# An Antibody Fv Against a Bacterial General Stress Protein

The target is a bacterial general stress protein containing an FMN-binding split barrel domain. The sequence used here may represent only one domain of the full protein.

Target sequence: MAAEAPRKICEEKMITKIQQISCCTILVLSSFLCTKTGIAQDSKSTIKIDRELILTAAREMMDSVDYCALITLDKTGQPHVRTMDPFSPEEDTIVWLGTTKNSRKVMEIKNDARVSLYYADPGGSGYVTIEGTAFLIDDENEKSKRWKKEWEEFYPDREKTYILIKIVPKKLSVISYKHGLSGDPETWAAHTVEFSSIE

The binding site combines a helix, which carries both acidic and nonpolar side chains, with several neighboring loops. The binder is a 227-residue antibody Fv, made of the variable domains of a heavy chain (HC) and a light chain (LC).

Starting design: VH: EVQLQQPGPVLVKPGPSVKISCKASGFTFTHYFMHWVKQSHGKSLEWIGLVVPKNGRGYYNQQFKGKATLTVDTSSSTAYMDLNSLTSEDSAVYYCTRLKSKKVKKAVWGTGTTVTVSS VL: QIVLTQSPALMAASPGEKVTITCSVSSSVSSSLFHWYQQKSETSPKPWIYGASNLASGVPVRFSGSGSGTSYSLTISSMEAEDAATYYCQQQYSFPWTFGGGTKLEIK

Co-folded model of the target and the binder:
Amino acid sequence: MAAEAPRKICEEKMITKIQQISCCTILVLSSFLCTKTGIAQDSKSTIKIDRELILTAAREMMDSVDYCALITLDKTGQPHVRTMDPFSPEEDTIVWLGTTKNSRKVMEIKNDARVSLYYADPGGSGYVTIEGTAFLIDDENEKSKRWKKEWEEFYPDREKTYILIKIVPKKLSVISYKHGLSGDPETWAAHTVEFSSIE
Amino acid sequence: EVQLQQPGPVLVKPGPSVKISCKASGFTFTHYFMHWVKQSHGKSLEWIGLVVPKNGRGYYNQQFKGKATLTVDTSSSTAYMDLNSLTSEDSAVYYCTRLKSKKVKKAVWGTGTTVTVSS
Amino acid sequence: QIVLTQSPALMAASPGEKVTITCSVSSSVSSSLFHWYQQKSETSPKPWIYGASNLASGVPVRFSGSGSGTSYSLTISSMEAEDAATYYCQQQYSFPWTFGGGTKLEIK
Repeated sequence: MAAEAPRKICEEKMITKIQQISCCTILVLSSFLCTKTGIAQDSKSTIKIDRELILTAAREMMDSVDYCALITLDKTGQPHVRTMDPFSPEEDTIVWLGTTKNSRKVMEIKNDARVSLYYADPGGSGYVTIEGTAFLIDDENEKSKRWKKEWEEFYPDREKTYILIKIVPKKLSVISYKHGLSGDPETWAAHTVEFSSIE
Repeated sequence: EVQLQQPGPVLVKPGPSVKISCKASGFTFTHYFMHWVKQSHGKSLEWIGLVVPKNGRGYYNQQFKGKATLTVDTSSSTAYMDLNSLTSEDSAVYYCTRLKSKKVKKAVWGTGTTVTVSS
Repeated sequence: QIVLTQSPALMAASPGEKVTITCSVSSSVSSSLFHWYQQKSETSPKPWIYGASNLASGVPVRFSGSGSGTSYSLTISSMEAEDAATYYCQQQYSFPWTFGGGTKLEIK
């Protein structure tokens, strides 16, 4: 199930996930309105102390869903979105995607490497947003490591058409009720990790 | 293939502590929280807490703060639970568990360790 | 903390009978974070239904789950002897995670 997923099955799953994202947003807003007590006293040490909790929660969520959304920018800066079938996140939360070289997303990444990823729990109880930089990787060694056998019917001429997108995160945000990571009670802000921060 | 292996039954006296292991295999240990659950005879399941495998930080149900200590050894992919100041109320089966994922279609539970505290 | 109350605590059913087990939750939770487990004596709990209504791998289709908010149920459309077990509900919506008291289901 490569980049621009096979029509029927991928579209149905993405539609369901998008609907759940809407429900999650509404649920989060309702919770915050009911608990406006100023509990979220933001502290620099609180965010730094919880980094590995946030990252582990995010990786668990990303690995629990089948698909994500990839957002790229066109020449005018207009965002474009499509469903992707990602590989499991790697150490340092690097995400790899497979796609066809001739796709719109590849052309857009060549022009502007800034991308976003969005993973949503289908039940509306959490999400992960990643802002990152995309790198197009056409290296045969990297491509052989990152392949799904069920993709053969979508890449009949794989050597010519298959390319990887490596997404190096700059910023990750997570809401996950099952991990105790609800949003800020006043601002509703998600829990955030910066990857390019100076230690 | 994904497994959480725990030791068999242990019999201990009141007062000292006991340390129970949970050896993980078949998945990347640092990518999943390890949860611990207590099941006393005649009582339901109680969530003890979780440990973050990458840094060893534990998060506890208030009922178990001071009773249980959750740790990890990432080099051996093993989680541990220490129970201190043992009393008969600590007699139970203890499980480690991790959540399901795309590749592992259902949550994985450890084999369980029966702790019997008797005088 | 969120309290889950299962009903009944103990029941028996004849082969072929429809069985319904309920779980009441003290405050609303997301159904996607509500689960059921089956446990037979001397074994680990087995994930049975996840996200309120999705059958875990290997669970017979005679089982179903439903519910939302504060009210959930597990249904067996036609009781079989192998279904005799204790069933637990669980919420993973907020810490501490909590379980119901269990429903012991026996075959008549």

Residues are numbered sequentially along each chain, not by an antibody scheme. Binder positions are marked HC or LC, and all others belong to the target. All structures and binding outcomes here are computed predictions, not measurements.

In the starting model, the heavy chain lies along the target helix that includes Glu52 and Asp63, while the light chain meets the target loops around Gly123 and Lys178. Each candidate adds one substitution to the incumbent, the best design so far, and is compared with it.

## The light-chain edge

With LC Ser30Ala, the binder is expected to bind about as tightly as before. The serine, in CDR-L1, forms a hydrogen bond to the backbone of target Gly123, whereas alanine only grazes target Ser125. Elsewhere, LC Phe95 gains contact with target Ile47, and HC Phe33 loses its packing against target Glu60. The serine's bond seems to be worth little, perhaps because water can replace it. The starting design remains the incumbent.

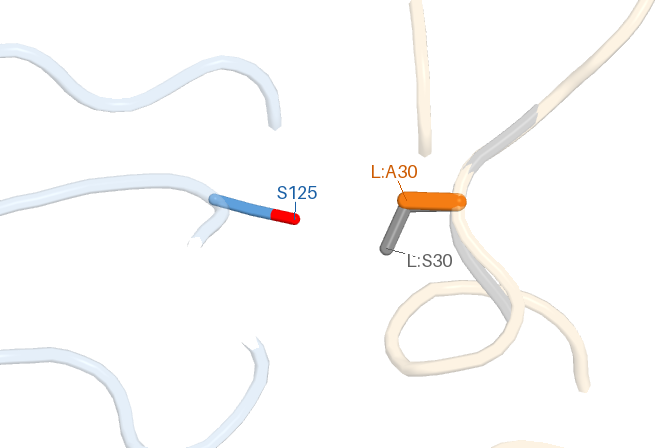
LC Ser30Ala near target Ser125, with the old binder laid onto the new pose, the old side chain in gray, the new one in orange and the target in blue. These views use one predicted model apiece and draw its polar contacts as dashes; the description keeps to bonds found in a majority of the models.

## CDR-H1 and CDR-H3 along the helix

The binder bearing HC Tyr32Glu is predicted to fall far short of the incumbent. The tyrosine, in CDR-H1, rests against target Glu60 and forms a hydrogen bond to Asp63. Glutamate still touches Glu60, but brings a negative charge close to both acids, so repulsion is the likely cause. HC Tyr59 also gains contact with target Lys48, while HC Lys102 loses contact with target Val65. The substitution is dropped.

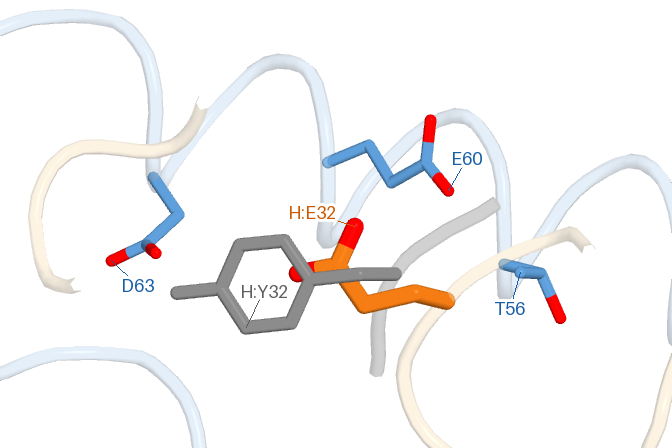
HC Tyr32Glu with target Thr56, Glu60 and Asp63.

Checked in silico, HC Ser101Thr looks like an even trade and is not kept. Both residues at this CDR-H3 position lie against target Asp63, and the added methyl group finds no new partner. The changes at target Lys48 and Val65 seen in the previous candidate recur here, which suggests that they did not cause its large loss.

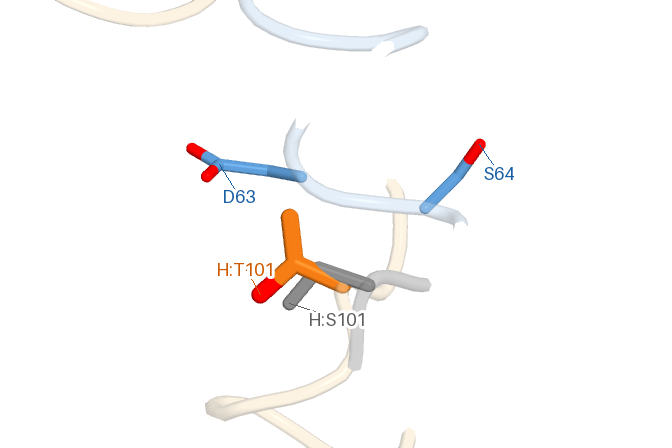
HC Ser101Thr beside target Asp63 and Ser64.

With HC Leu99Ile, also in CDR-H3, predicted binding is essentially unchanged. Leucine touches target Lys178, whereas isoleucine, which branches closer to the backbone, touches Glu60 instead. LC Ser32 also loses its packing against target Gly123. The rearrangement apparently offers no net gain, and leucine stays.

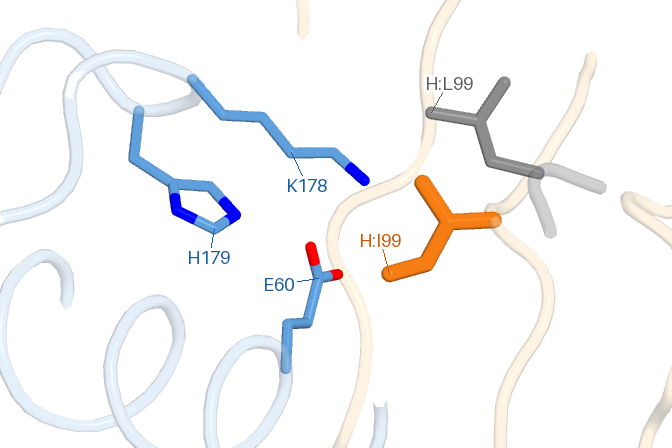
HC Leu99Ile among target Glu60, Lys178 and His179.

The binder bearing HC Tyr32Ser performs much like the incumbent in the model and does not replace it. Serine keeps the contact with target Glu60 but gives up the hydrogen bond to Asp63, while HC Lys102 gains one to the backbone of target Val65. Since the aromatic ring can go at little cost, the earlier glutamate penalty probably comes from its charge.

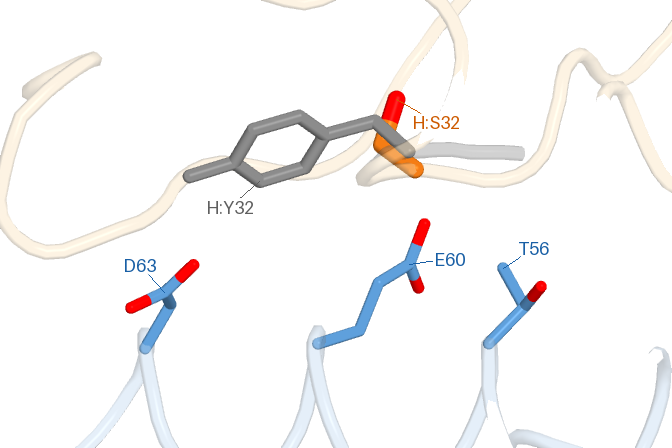
HC Tyr32Ser with target Thr56, Glu60 and Asp63.

Assessed computationally, HC Lys102Arg looks like a severe downgrade and is rejected. The lysine, in CDR-H3, makes a main-chain hydrogen bond with the backbone of target Asp63, lies against Val65 and Asp66, and bonds to the backbone of Pro86. With arginine, the binder cannot be placed reliably, so there are no new contacts to interpret. The charge is conserved, but the bulkier guanidinium group may not fit.

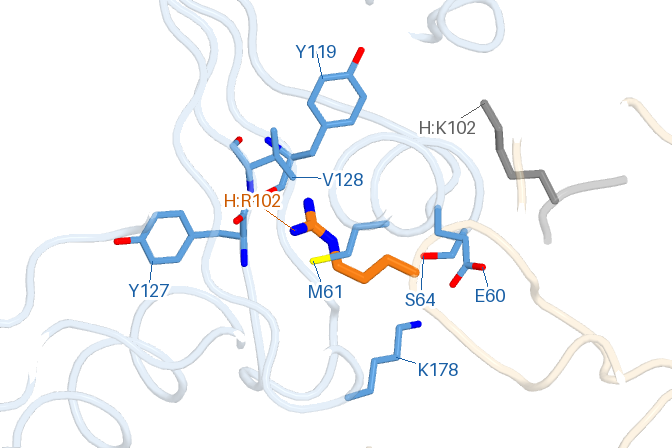
HC Lys102Arg laid onto the earlier design's pose, with target Glu60, Met61, Ser64, Tyr119, Tyr127, Val128 and Lys178.

With HC Phe33Glu, the binder is expected to bind far less tightly. This CDR-H1 phenylalanine nestles among target Leu53, Thr56, Ala57, Glu60 and His179, and its backbone forms a hydrogen bond to Glu60. The variant yields no trustworthy model of the complex. A carboxylate would plausibly be costly to bury on this partly nonpolar patch, especially beside another acid. Phenylalanine stays.

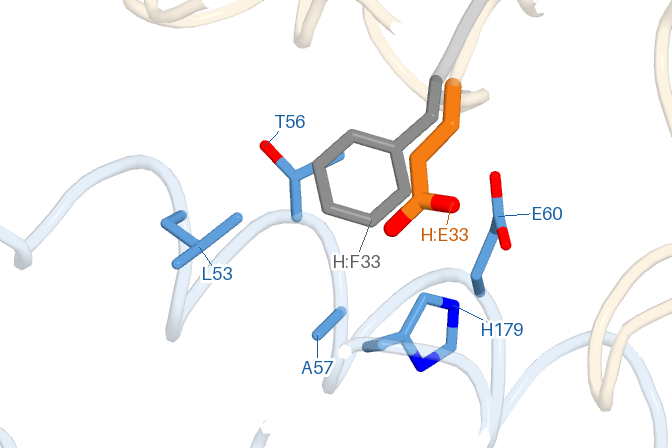
HC Phe33Glu laid onto the earlier design's pose, with target Leu53, Thr56, Ala57, Glu60 and His179.

The binder bearing HC Phe33Tyr is predicted to underperform the incumbent by a wide margin and is also discarded. Tyrosine keeps the ring and adds only a hydroxyl, yet the binding geometry again becomes uncertain. The space between the helix and target His179 may offer that hydroxyl neither room nor a partner. Both results are consistent with a snug site that prefers a nonpolar side chain.

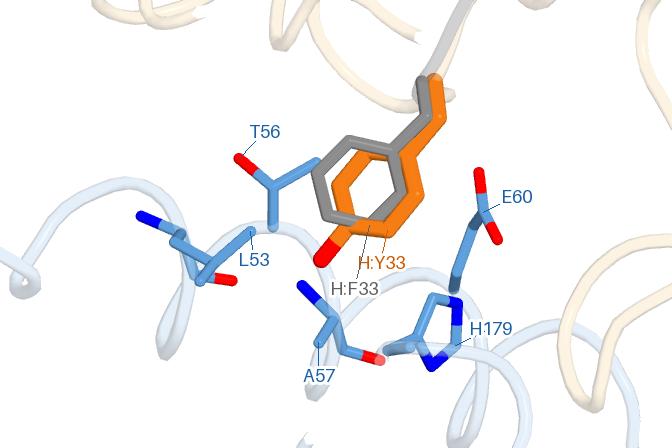
HC Phe33Tyr laid onto the earlier design's pose, with target Leu53, Thr56, Ala57, Glu60 and His179.

## CDR-L1 and the target loops

In silico, LC Ser30Leu looks like an upgrade, and this candidate becomes the incumbent. The serine's hydrogen bond to target Gly123 gives way to packing against Ser125 and Tyr177. Alanine loses the same bond without benefit, so the gain probably comes from reach: leucine is long enough to lay nonpolar surface against the target's tyrosine.

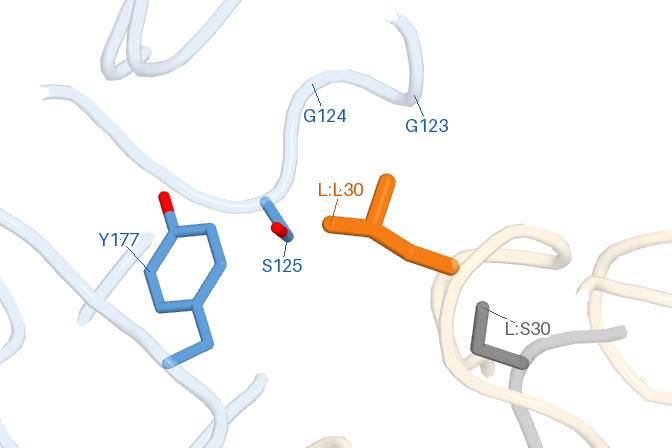
LC Ser30Leu with target Gly123, Gly124, Ser125 and Tyr177.

## CDR-H3 at the end of the helix

With HC Lys102Ala, the binder is expected to bind about as tightly as the new incumbent. In that design, the lysine bonds backbone to backbone with target Asp63 and touches Asp66, but sits near the like charge of target Lys148. Alanine retains both contacts, adds one with Val65 and removes the charge, while LC Ser32 loses a hydrogen bond to the backbone of target Gly123. The long side chain thus appears dispensable, which fits the idea that arginine suffers from its bulk. With no clear gain, lysine is retained.

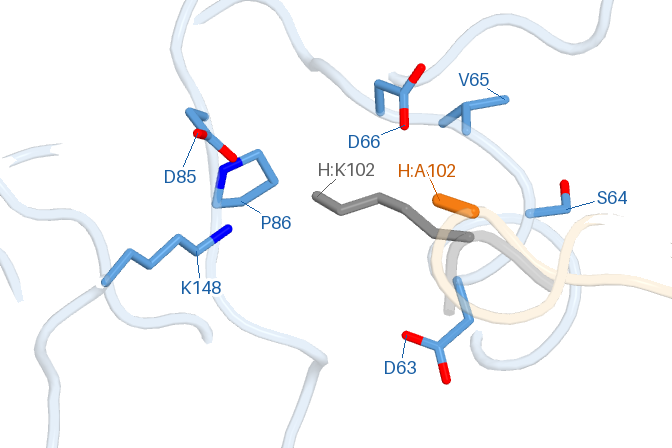
HC Lys102Ala with target Asp63 through Asp66, Asp85, Pro86 and Lys148.

## CDR-H1 and the Glu91 loop

The binder bearing HC His31Thr is predicted to perform on a par with the incumbent and is not carried forward. In the incumbent, the histidine forms a hydrogen bond to target Glu91. The shorter threonine only brushes Thr56, Glu60 and Glu91, suggesting that the histidine's bond contributes little.

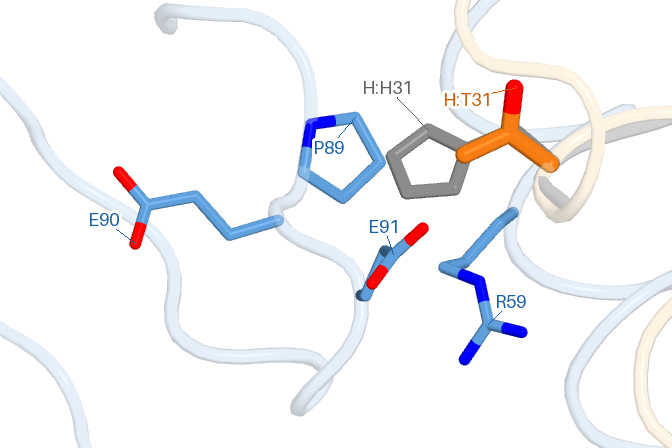
HC His31Thr with target Arg59, Pro89, Glu90 and Glu91.

Evaluated in the model, HC His31Tyr looks like an improvement, and it joins LC Ser30Leu in the incumbent. Where histidine simply bonds to target Glu91, tyrosine bonds to both its side chain and its backbone, and also leans against target Arg59. A longer aromatic side chain tipped with a hydroxyl may suit this spot by supplying packing and polar contacts together. The binder also shifts on the target, so the gain may not be entirely local.

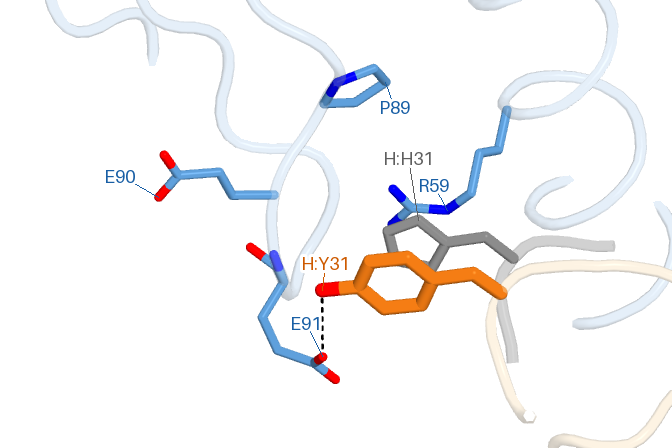
HC His31Tyr with target Arg59, Pro89, Glu90 and Glu91.

## CDR-H2 at the start of the helix

With HC Arg57Lys, computed binding stays about the same, and arginine is kept. In the incumbent, arginine lies against target Asp50 and forms a salt bridge with it, whereas lysine scarcely reaches that residue. The contacts do not explain why this costs so little, although the retained positive charge may help.

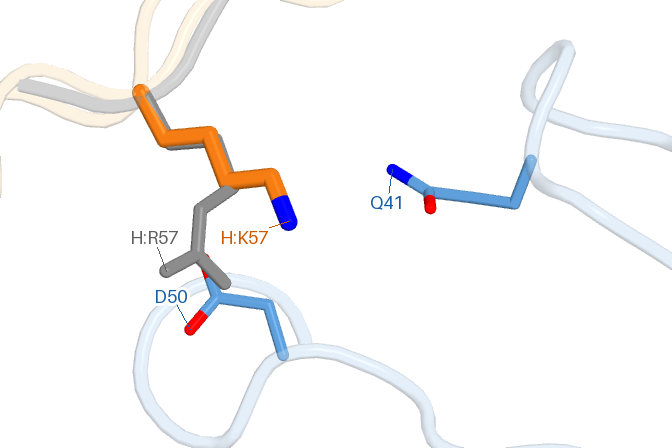
HC Arg57Lys with target Gln41 and Asp50, the old binder laid onto the new pose.

The binder bearing HC Asn55Tyr is predicted to underperform the incumbent and is set aside. Asparagine forms a hydrogen bond to target Asp50 and touches Glu52. Tyrosine keeps only the Glu52 contact, and renewed packing between HC Lys102 and target Val65 does not make up the difference. The compact amide probably suits the spacing of these acids better than a large ring does.

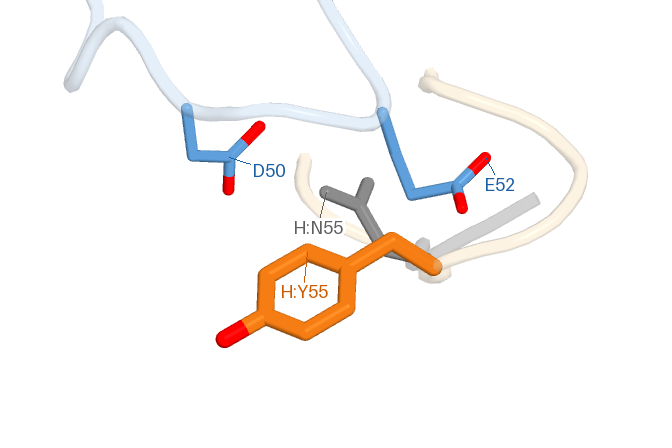
HC Asn55Tyr beside target Asp50 and Glu52.

## The whole interface

The best design overall is LC Ser30Leu + HC His31Tyr. It is predicted to bind more tightly than the starting Fv, and its interface is modeled with confidence.

Final design: VH: EVQLQQPGPVLVKPGPSVKISCKASGFTFTYYFMHWVKQSHGKSLEWIGLVVPKNGRGYYNQQFKGKATLTVDTSSSTAYMDLNSLTSEDSAVYYCTRLKSKKVKKAVWGTGTTVTVSS VL: QIVLTQSPALMAASPGEKVTITCSVSSSVLSSLFHWYQQKSETSPKPWIYGASNLASGVPVRFSGSGSGTSYSLTISSMEAEDAATYYCQQQYSFPWTFGGGTKLEIK

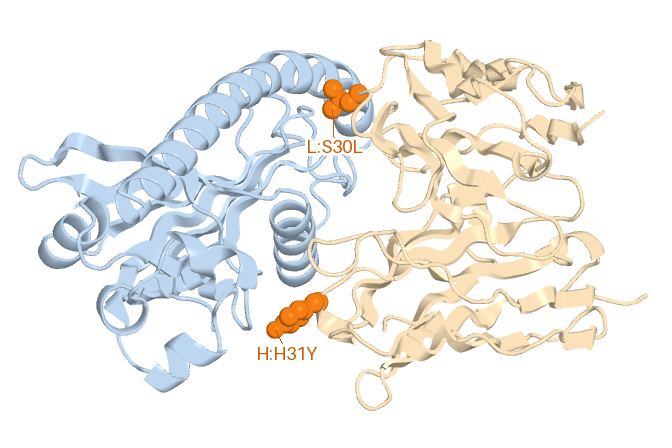
The final complex, with the target in pale blue, the binder in pale orange and the side chains of LC Ser30Leu + HC His31Tyr as orange spheres.

The predictions favor a binder centered on phenylalanine at HC 33, seated between the target helix and His179. Around it, they favor leucine at LC 30 to reach target Tyr177, tyrosine at HC 31 to engage target Arg59 and Glu91, and a compact hydrogen-bonding asparagine at HC 55 facing target Asp50. LC Tyr93, LC Phe95 and LC Trp97 cover the target loop from Tyr177 to Gly180, although no candidate tests their importance.

Other positions appear more permissive. HC 32 accepts tyrosine or serine, HC 102 keeps its backbone bond with either lysine or alanine, and HC 57, HC 99 and HC 101 tolerate the conservative substitutions tried. The predictions argue against negative charge at HC 32 or HC 33, an added hydroxyl on the HC 33 ring, arginine at HC 102 and tyrosine at HC 55.